# Antibody substitutions against a helix-turn-helix domain-containing protein

Target, a helix-turn-helix domain-containing protein: MEYKDDDYLTTQQVAEKFSIHAQTVYRRRKAMELFPQFKSGIFMNGRRFRYKEIRDFMQFVNTPEYKQELKKRQSVIK

Starting antibody Fv, each chain numbered sequentially: VH: EVQLVESGGGLVQPGGSLRLSCAASGFTFKDYDMVWVRQAPGKGLEWVAFISLDDGATYYADTMKGRFTISRDNSKNTLYLQMNSLRAEDTAVYYCTRVDNAKLTLDVWGQGTLVTVSS VL: DIQMTQSPSSLSASVGDRVTITCSASSSNNFLYWYQQKPGKSPKPWIYRVSNLESGVPSRFSGSGSGTDFTLTISSLQPEDFATYYCQHWDDVRPTFGQGTKVEIK

All structures here are computer models, and all binding effects are predicted from them rather than measured.

## Variant 1

Q: Could heavy-chain S52L boost predicted binding?

A: No, predicted binding stays about level, so the starting design remains the parent. In CDR-H2, serine hydrogen-bonds to target R47, whereas leucine rests against it. Contacts with target M44 are gained and one with Y8 is lost, so the changes may offset one another.

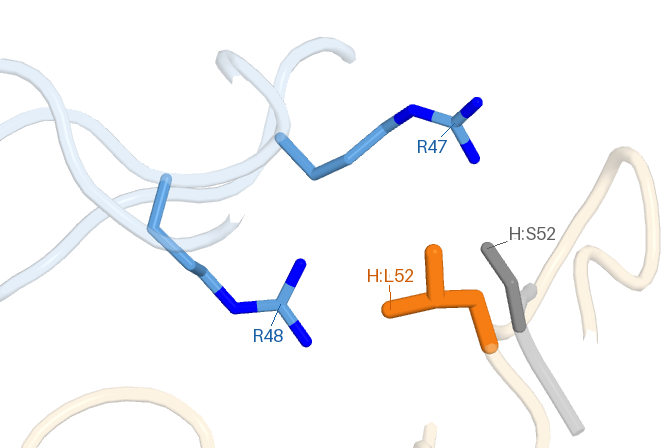
Heavy-chain S52L beside target R47 and R48, with the old side chain gray, the new one orange and target residues blue. In every panel, a dashed line is a polar contact in that particular model; only those that persist from model to model count as bonds in the text.

## Variant 2

Q: Does heavy-chain D33K give better predicted affinity than the parent has?

A: No, predicted affinity is poorer, and the parent stays. D33 in CDR-H1 forms a salt bridge with target R48. The variant cannot be placed reliably, but lysine presumably turns that attraction into repulsion.

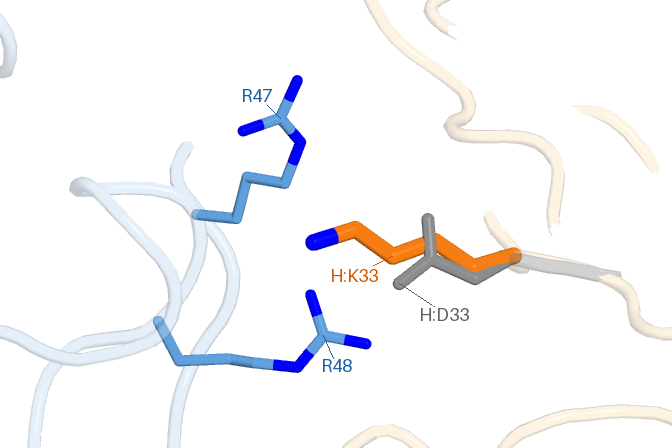
Heavy-chain D33K overlaid on the parent's pose, near target R47 and R48.

## Variant 3

Q: Is light-chain D92S positive, negative or null for predicted affinity?

A: Most likely null, so it is not kept. D92 in CDR-L3 lies against target M44, while serine only grazes F43, M44 and N45. Heavy-chain F50 gains contact with M44, perhaps compensating for interactions lost along target D6 to Y8.

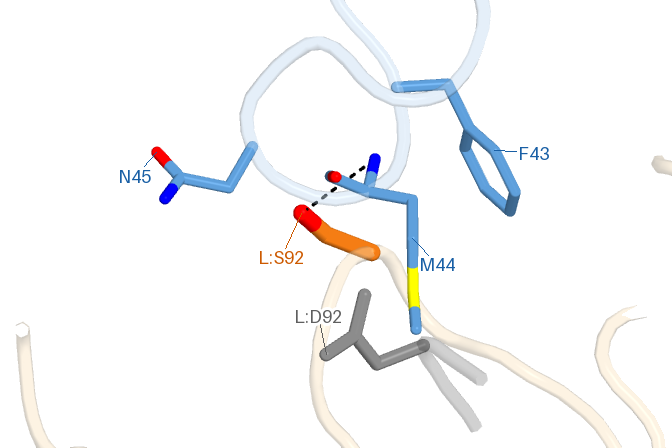
Light-chain D92S beside target F43, M44 and N45.

## Variant 4

Q: With heavy-chain D33N and N101G plus light-chain F31M, is binding predicted to be tighter or looser?

A: Looser, in the prediction, and none is kept. In the parent, D33 pairs with target R48, N101 in CDR-H3 meets T10, and F31 in CDR-L1 lies against Y8 and F43. The variant's pose is uncertain. Losing a charge, a side chain or an aromatic ring could each contribute.

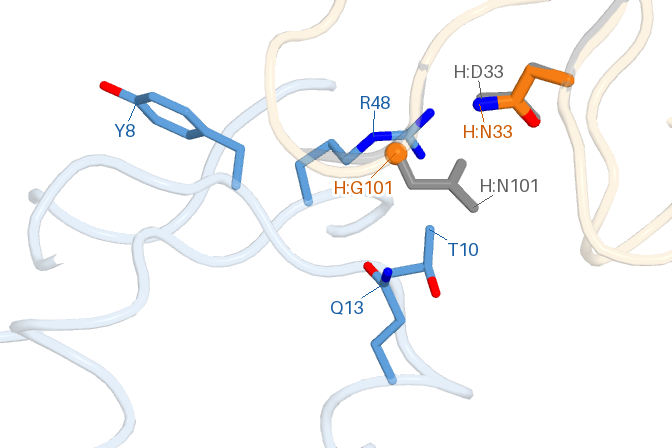
Heavy-chain N101G and D33N overlaid on the parent's pose, near target Y8, T10, Q13 and R48.

## Variant 5

Q: Could heavy-chain S52K strengthen predicted binding?

A: No, binding is predicted to weaken, and the parent stands. No dependable pose emerges. Serine and leucine are both tolerated beside target R47, which suggests that lysine's positive charge is the problem.

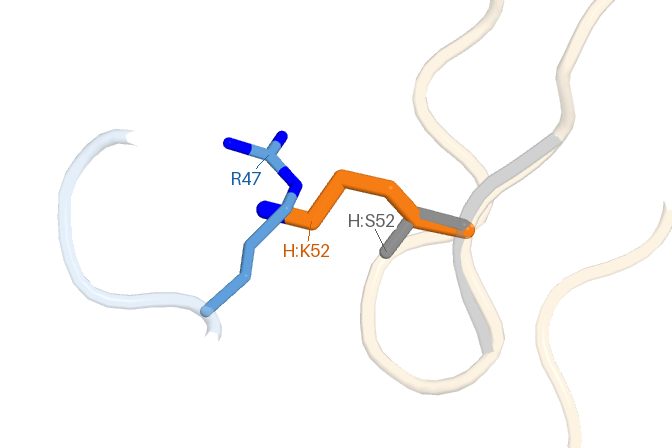
Heavy-chain S52K overlaid on the parent's pose, near target R47.

## Variant 6

Q: Do heavy-chain D31W, L53F and L104Q improve on the parent's predicted affinity?

A: No, predicted affinity falls, and all are dropped. In the parent, D31 in CDR-H1 hydrogen-bonds to target Q12, L53 in CDR-H2 brushes T10 and R48, and L104 in CDR-H3 nestles among Y8, M44 and R48. Polar glutamine may suit that largely nonpolar spot poorly, but the new pose is unclear and no substitution can be singled out.

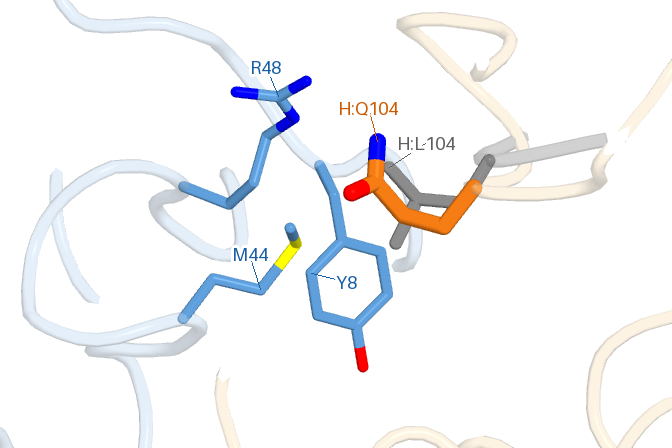
Heavy-chain L104Q beside target Y8, M44 and R48.

## Variant 7

Q: How does heavy-chain K30N rate for predicted affinity: positive, negative or null?

A: Null, most likely, and the parent is unchanged. K30 in CDR-H1 only skims target Q12, and asparagine makes no lasting contact, so this position appears peripheral.

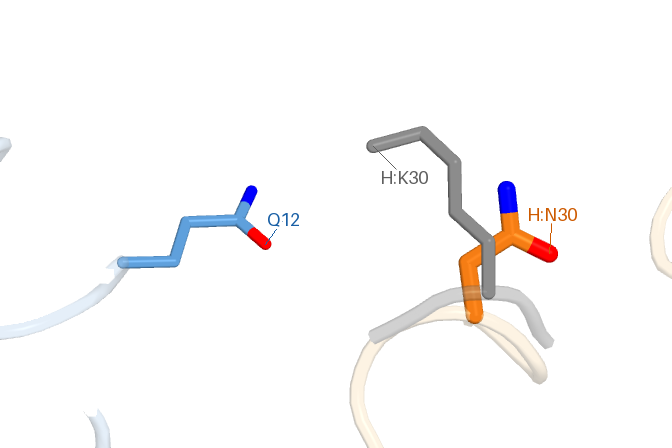
Heavy-chain K30N near target Q12.

## Variant 8

Q: Is the heavy-chain L104Y variant expected to bind more tightly or more loosely than the parent?

A: It is expected to bind more loosely and is set aside. Although its placement is uncertain, tyrosine's rigid ring and hydroxyl may fit badly where leucine sits among target Y8, M44 and R48.

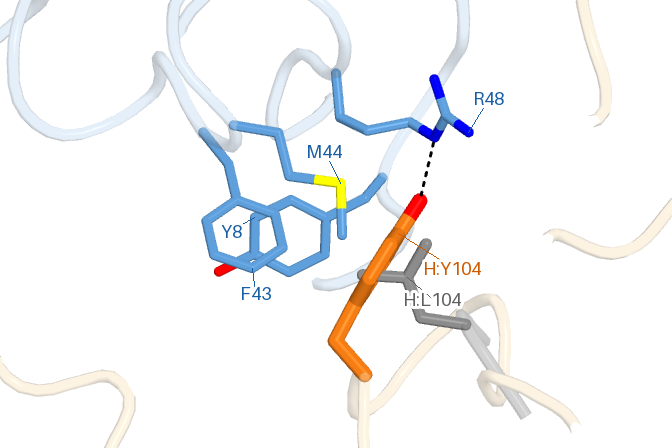
Heavy-chain L104Y beside target Y8, F43, M44 and R48.

## Variant 9

Q: Could light-chain D92A enhance predicted binding?

A: No, predicted binding declines, so aspartate stays. The parent's D92 touches target M44, but the alanine variant has no settled pose. Since serine is tolerated, a polar group may help here, though the contacts do not establish why.

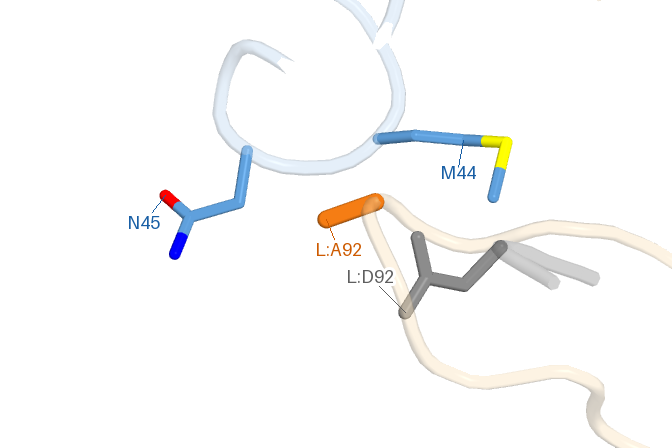
Light-chain D92A beside target M44 and N45.

## Variant 10

Q: Do heavy-chain D31I, L53R and L104R give better predicted affinity?

A: No, the predicted affinity is poorer, and none carries forward. Isoleucine cannot make D31's side-chain hydrogen bond to target Q12, and both arginines replace leucines near target R48. Charge repulsion is plausible, but the pose is unresolved and the effects cannot be separated.

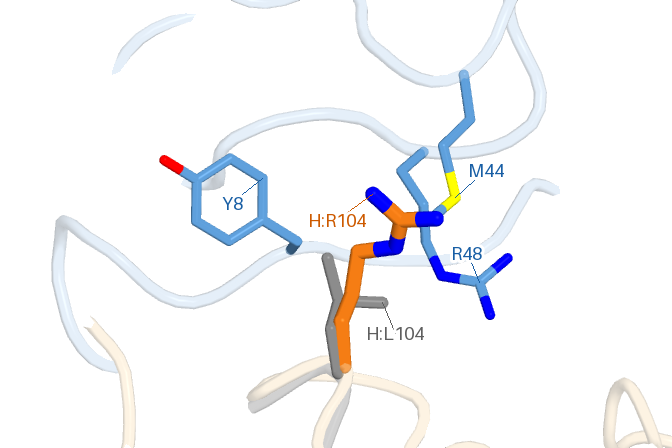
Heavy-chain L104R overlaid on the parent's pose, near target Y8, M44 and R48.

## Variant 11

Q: Is the predicted effect of heavy-chain Y59W on affinity positive, negative or null?

A: Positive, most likely, and this variant becomes the parent. In CDR-H2, tyrosine's hydrogen bond to target R47 gives way to glancing tryptophan contacts with N45 and R47. Meanwhile, heavy-chain F50 reaches target M44, and light-chain D92 bonds to the M44 backbone and touches N45. The benefit may come indirectly, from better seating of this target loop.

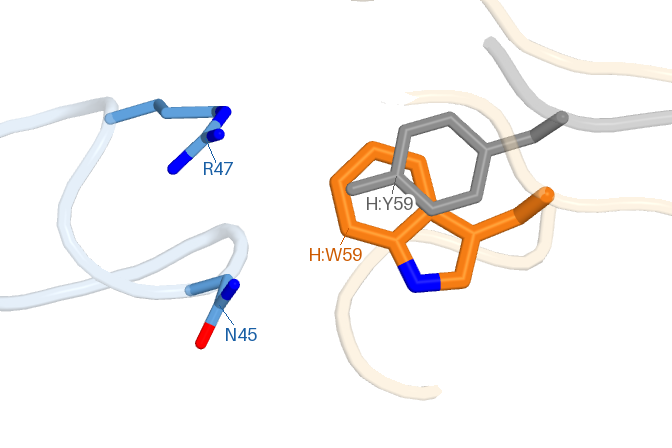
Heavy-chain Y59W beside target N45 and R47.

## Variant 12

Q: Do heavy-chain S52L and A102V with light-chain F31E tighten or loosen predicted binding?

A: They tighten predicted binding greatly, and all three join the parent. L52 keeps contact with target R47 but gives up serine's hydrogen bond. V102 in CDR-H3, like alanine, rests on target D7 and makes a backbone-to-backbone hydrogen bond with Y8. E31 preserves contact with target Y8 and F43 while adding a hydrogen bond to Y8.

Elsewhere, heavy-chain D54 touches target R47 and forms a salt bridge with R48, and heavy-chain W59 settles against N45. Heavy-chain N101 and L104 lose interactions with R48, and light-chain R49 loses its salt bridge to target D6. The new bond to Y8 may help, but no substitution can take sole credit, and S52L alone is neutral in variant 1.

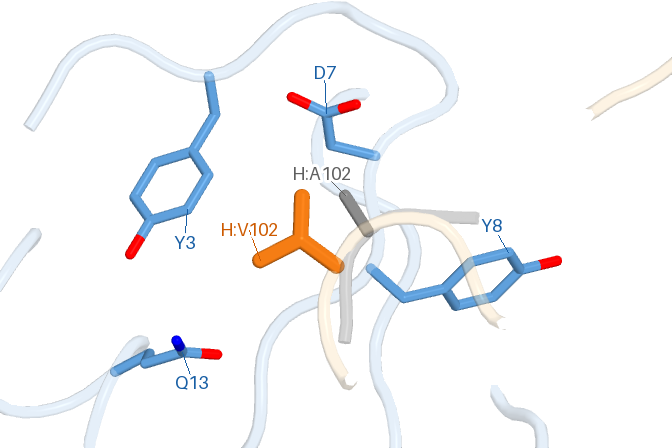
Heavy-chain A102V beside target Y3, D7, Y8 and Q13.

## Variant 13

Q: Could heavy-chain N101S and V102L with light-chain D92Q boost predicted binding?

A: No, they reduce predicted binding and are discarded. S101 loses asparagine's contact with target T10 and merely brushes Y8. L102 keeps valine's interactions and also reaches target Y3. Q92 retains backbone hydrogen bonds to target M44 and N45 but leans on F43 instead of M44. Heavy-chain D54 also leaves target R47. The lost contacts may outweigh the new ones.

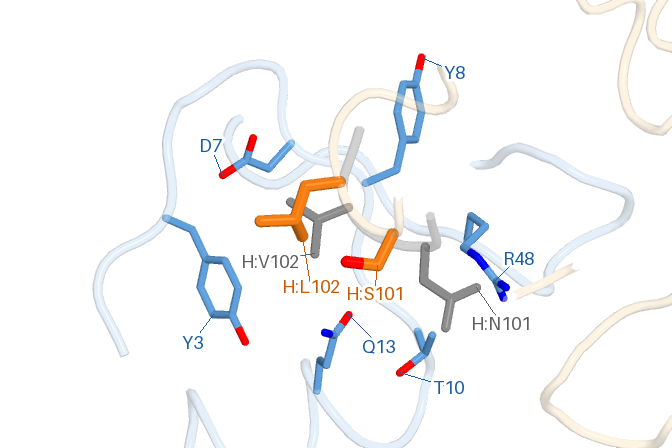
Heavy-chain V102L and N101S beside target Y3, D7, Y8, T10, Q13 and R48.

## Variant 14

Q: Does heavy-chain D54G give better predicted affinity than the parent has?

A: Yes, predicted affinity improves, making this the new parent. Glycine in CDR-H2 gives up aspartate's contact with target R47 and salt bridge to R48, and heavy-chain D55 loses its salt bridge to R47. However, heavy-chain N101 gains hydrogen bonding to R48, including through the backbone. Removing the side chain may free R48 for a more favorable partner.

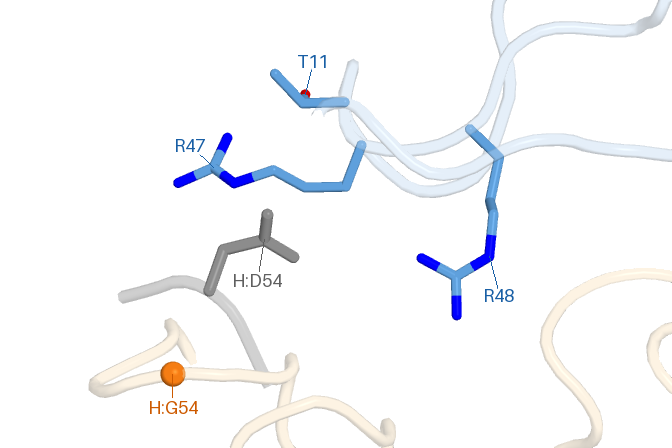
Heavy-chain D54G near target T11, R47 and R48.

## Variant 15

Q: Does light-chain R49M rate as positive, negative or null for predicted affinity?

A: Most likely strongly negative, so arginine stays. R49 in CDR-L2 hydrogen-bonds to the backbone of target D6 and lies against D6 and Y8. The variant cannot be positioned with confidence, but methionine lacks both the hydrogen-bond donors and the positive charge that probably suit this acidic stretch.

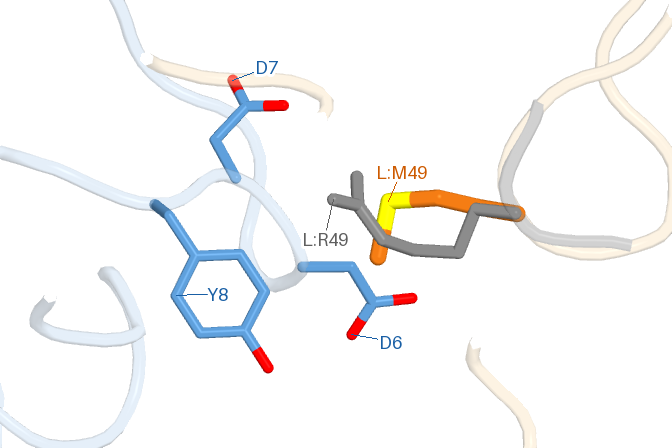
Light-chain R49M overlaid on the parent's pose, near target D6, D7 and Y8.

## Variant 16

Q: Is the heavy-chain L52V variant predicted to bind more tightly or more loosely?

A: It is predicted to bind far more loosely, and leucine is retained. Valine still touches target R47, and heavy-chain D55 even regains its salt bridge to that residue. The contacts do not explain the drop.

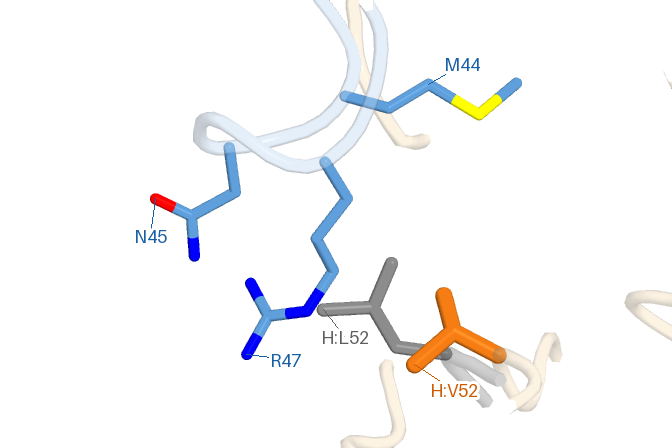
Heavy-chain L52V beside target M44, N45 and R47.

## Variant 17

Q: Could light-chain E31H, Y48D and D92S raise predicted binding strength?

A: No, predicted binding falls sharply, and the parent is kept. The substitutions replace E31, which hydrogen-bonds to target Y8; framework Y48, which grazes K4; and D92, which bonds to the M44 and N45 backbone. With no trustworthy pose, the cause stays open. D92S alone is neutral in variant 3, but on an earlier parent.

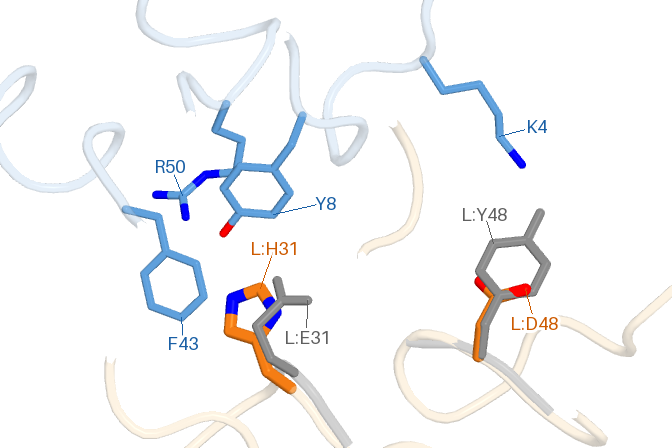
Light-chain E31H and Y48D overlaid on the parent's pose, near target K4, Y8, F43 and R50.

## The final design

The best design is variant 14, carrying heavy-chain S52L, D54G, Y59W and A102V and light-chain F31E. It is predicted to bind far better than the starting design, with moderate confidence in the modelled interface.

Final sequence: VH: EVQLVESGGGLVQPGGSLRLSCAASGFTFKDYDMVWVRQAPGKGLEWVAFILLGDGATWYADTMKGRFTISRDNSKNTLYLQMNSLRAEDTAVYYCTRVDNVKLTLDVWGQGTLVTVSS VL: DIQMTQSPSSLSASVGDRVTITCSASSSNNELYWYQQKPGKSPKPWIYRVSNLESGVPSRFSGSGSGTDFTLTISSLQPEDFATYYCQHWDDVRPTFGQGTKVEIK

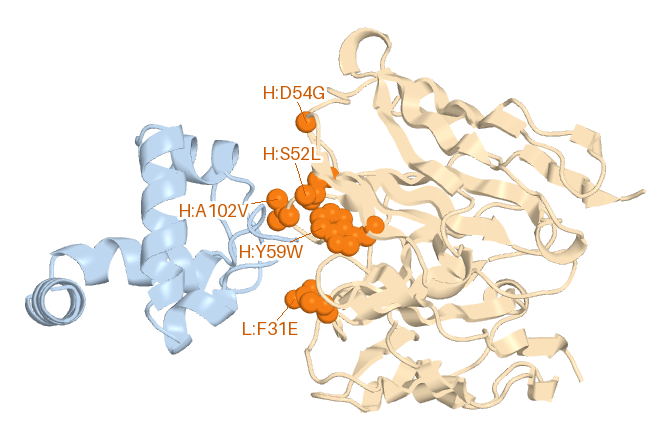
The final complex, with the target pale blue, the binder pale orange and side chains that differ from the start shown as orange spheres.

## What this target wants from a binder

Along target D6 to Y8, the predictions favor arginine at light-chain 49 and backbone pairing through heavy-chain 102. Valine there and hydrogen-bonding glutamate at light-chain 31 are supported only as part of a combination.

Around target F43 to N45, they favor nonpolar surface from heavy-chain F50, W59 and L104 and light-chain W90 and V93, with a polar residue such as aspartate at light-chain 92. At target R47 and R48, they favor leucine at heavy-chain 52, aspartate at 33, hydrogen-bonding asparagine at 101 and glycine at 54.

The predictions argue against lysine at heavy-chain 33 or 52, valine at 52 and tyrosine at 104, and against methionine at light-chain 49 or alanine at 92. They do not reward every salt bridge, since D54G gives up such pairing and still improves predicted binding.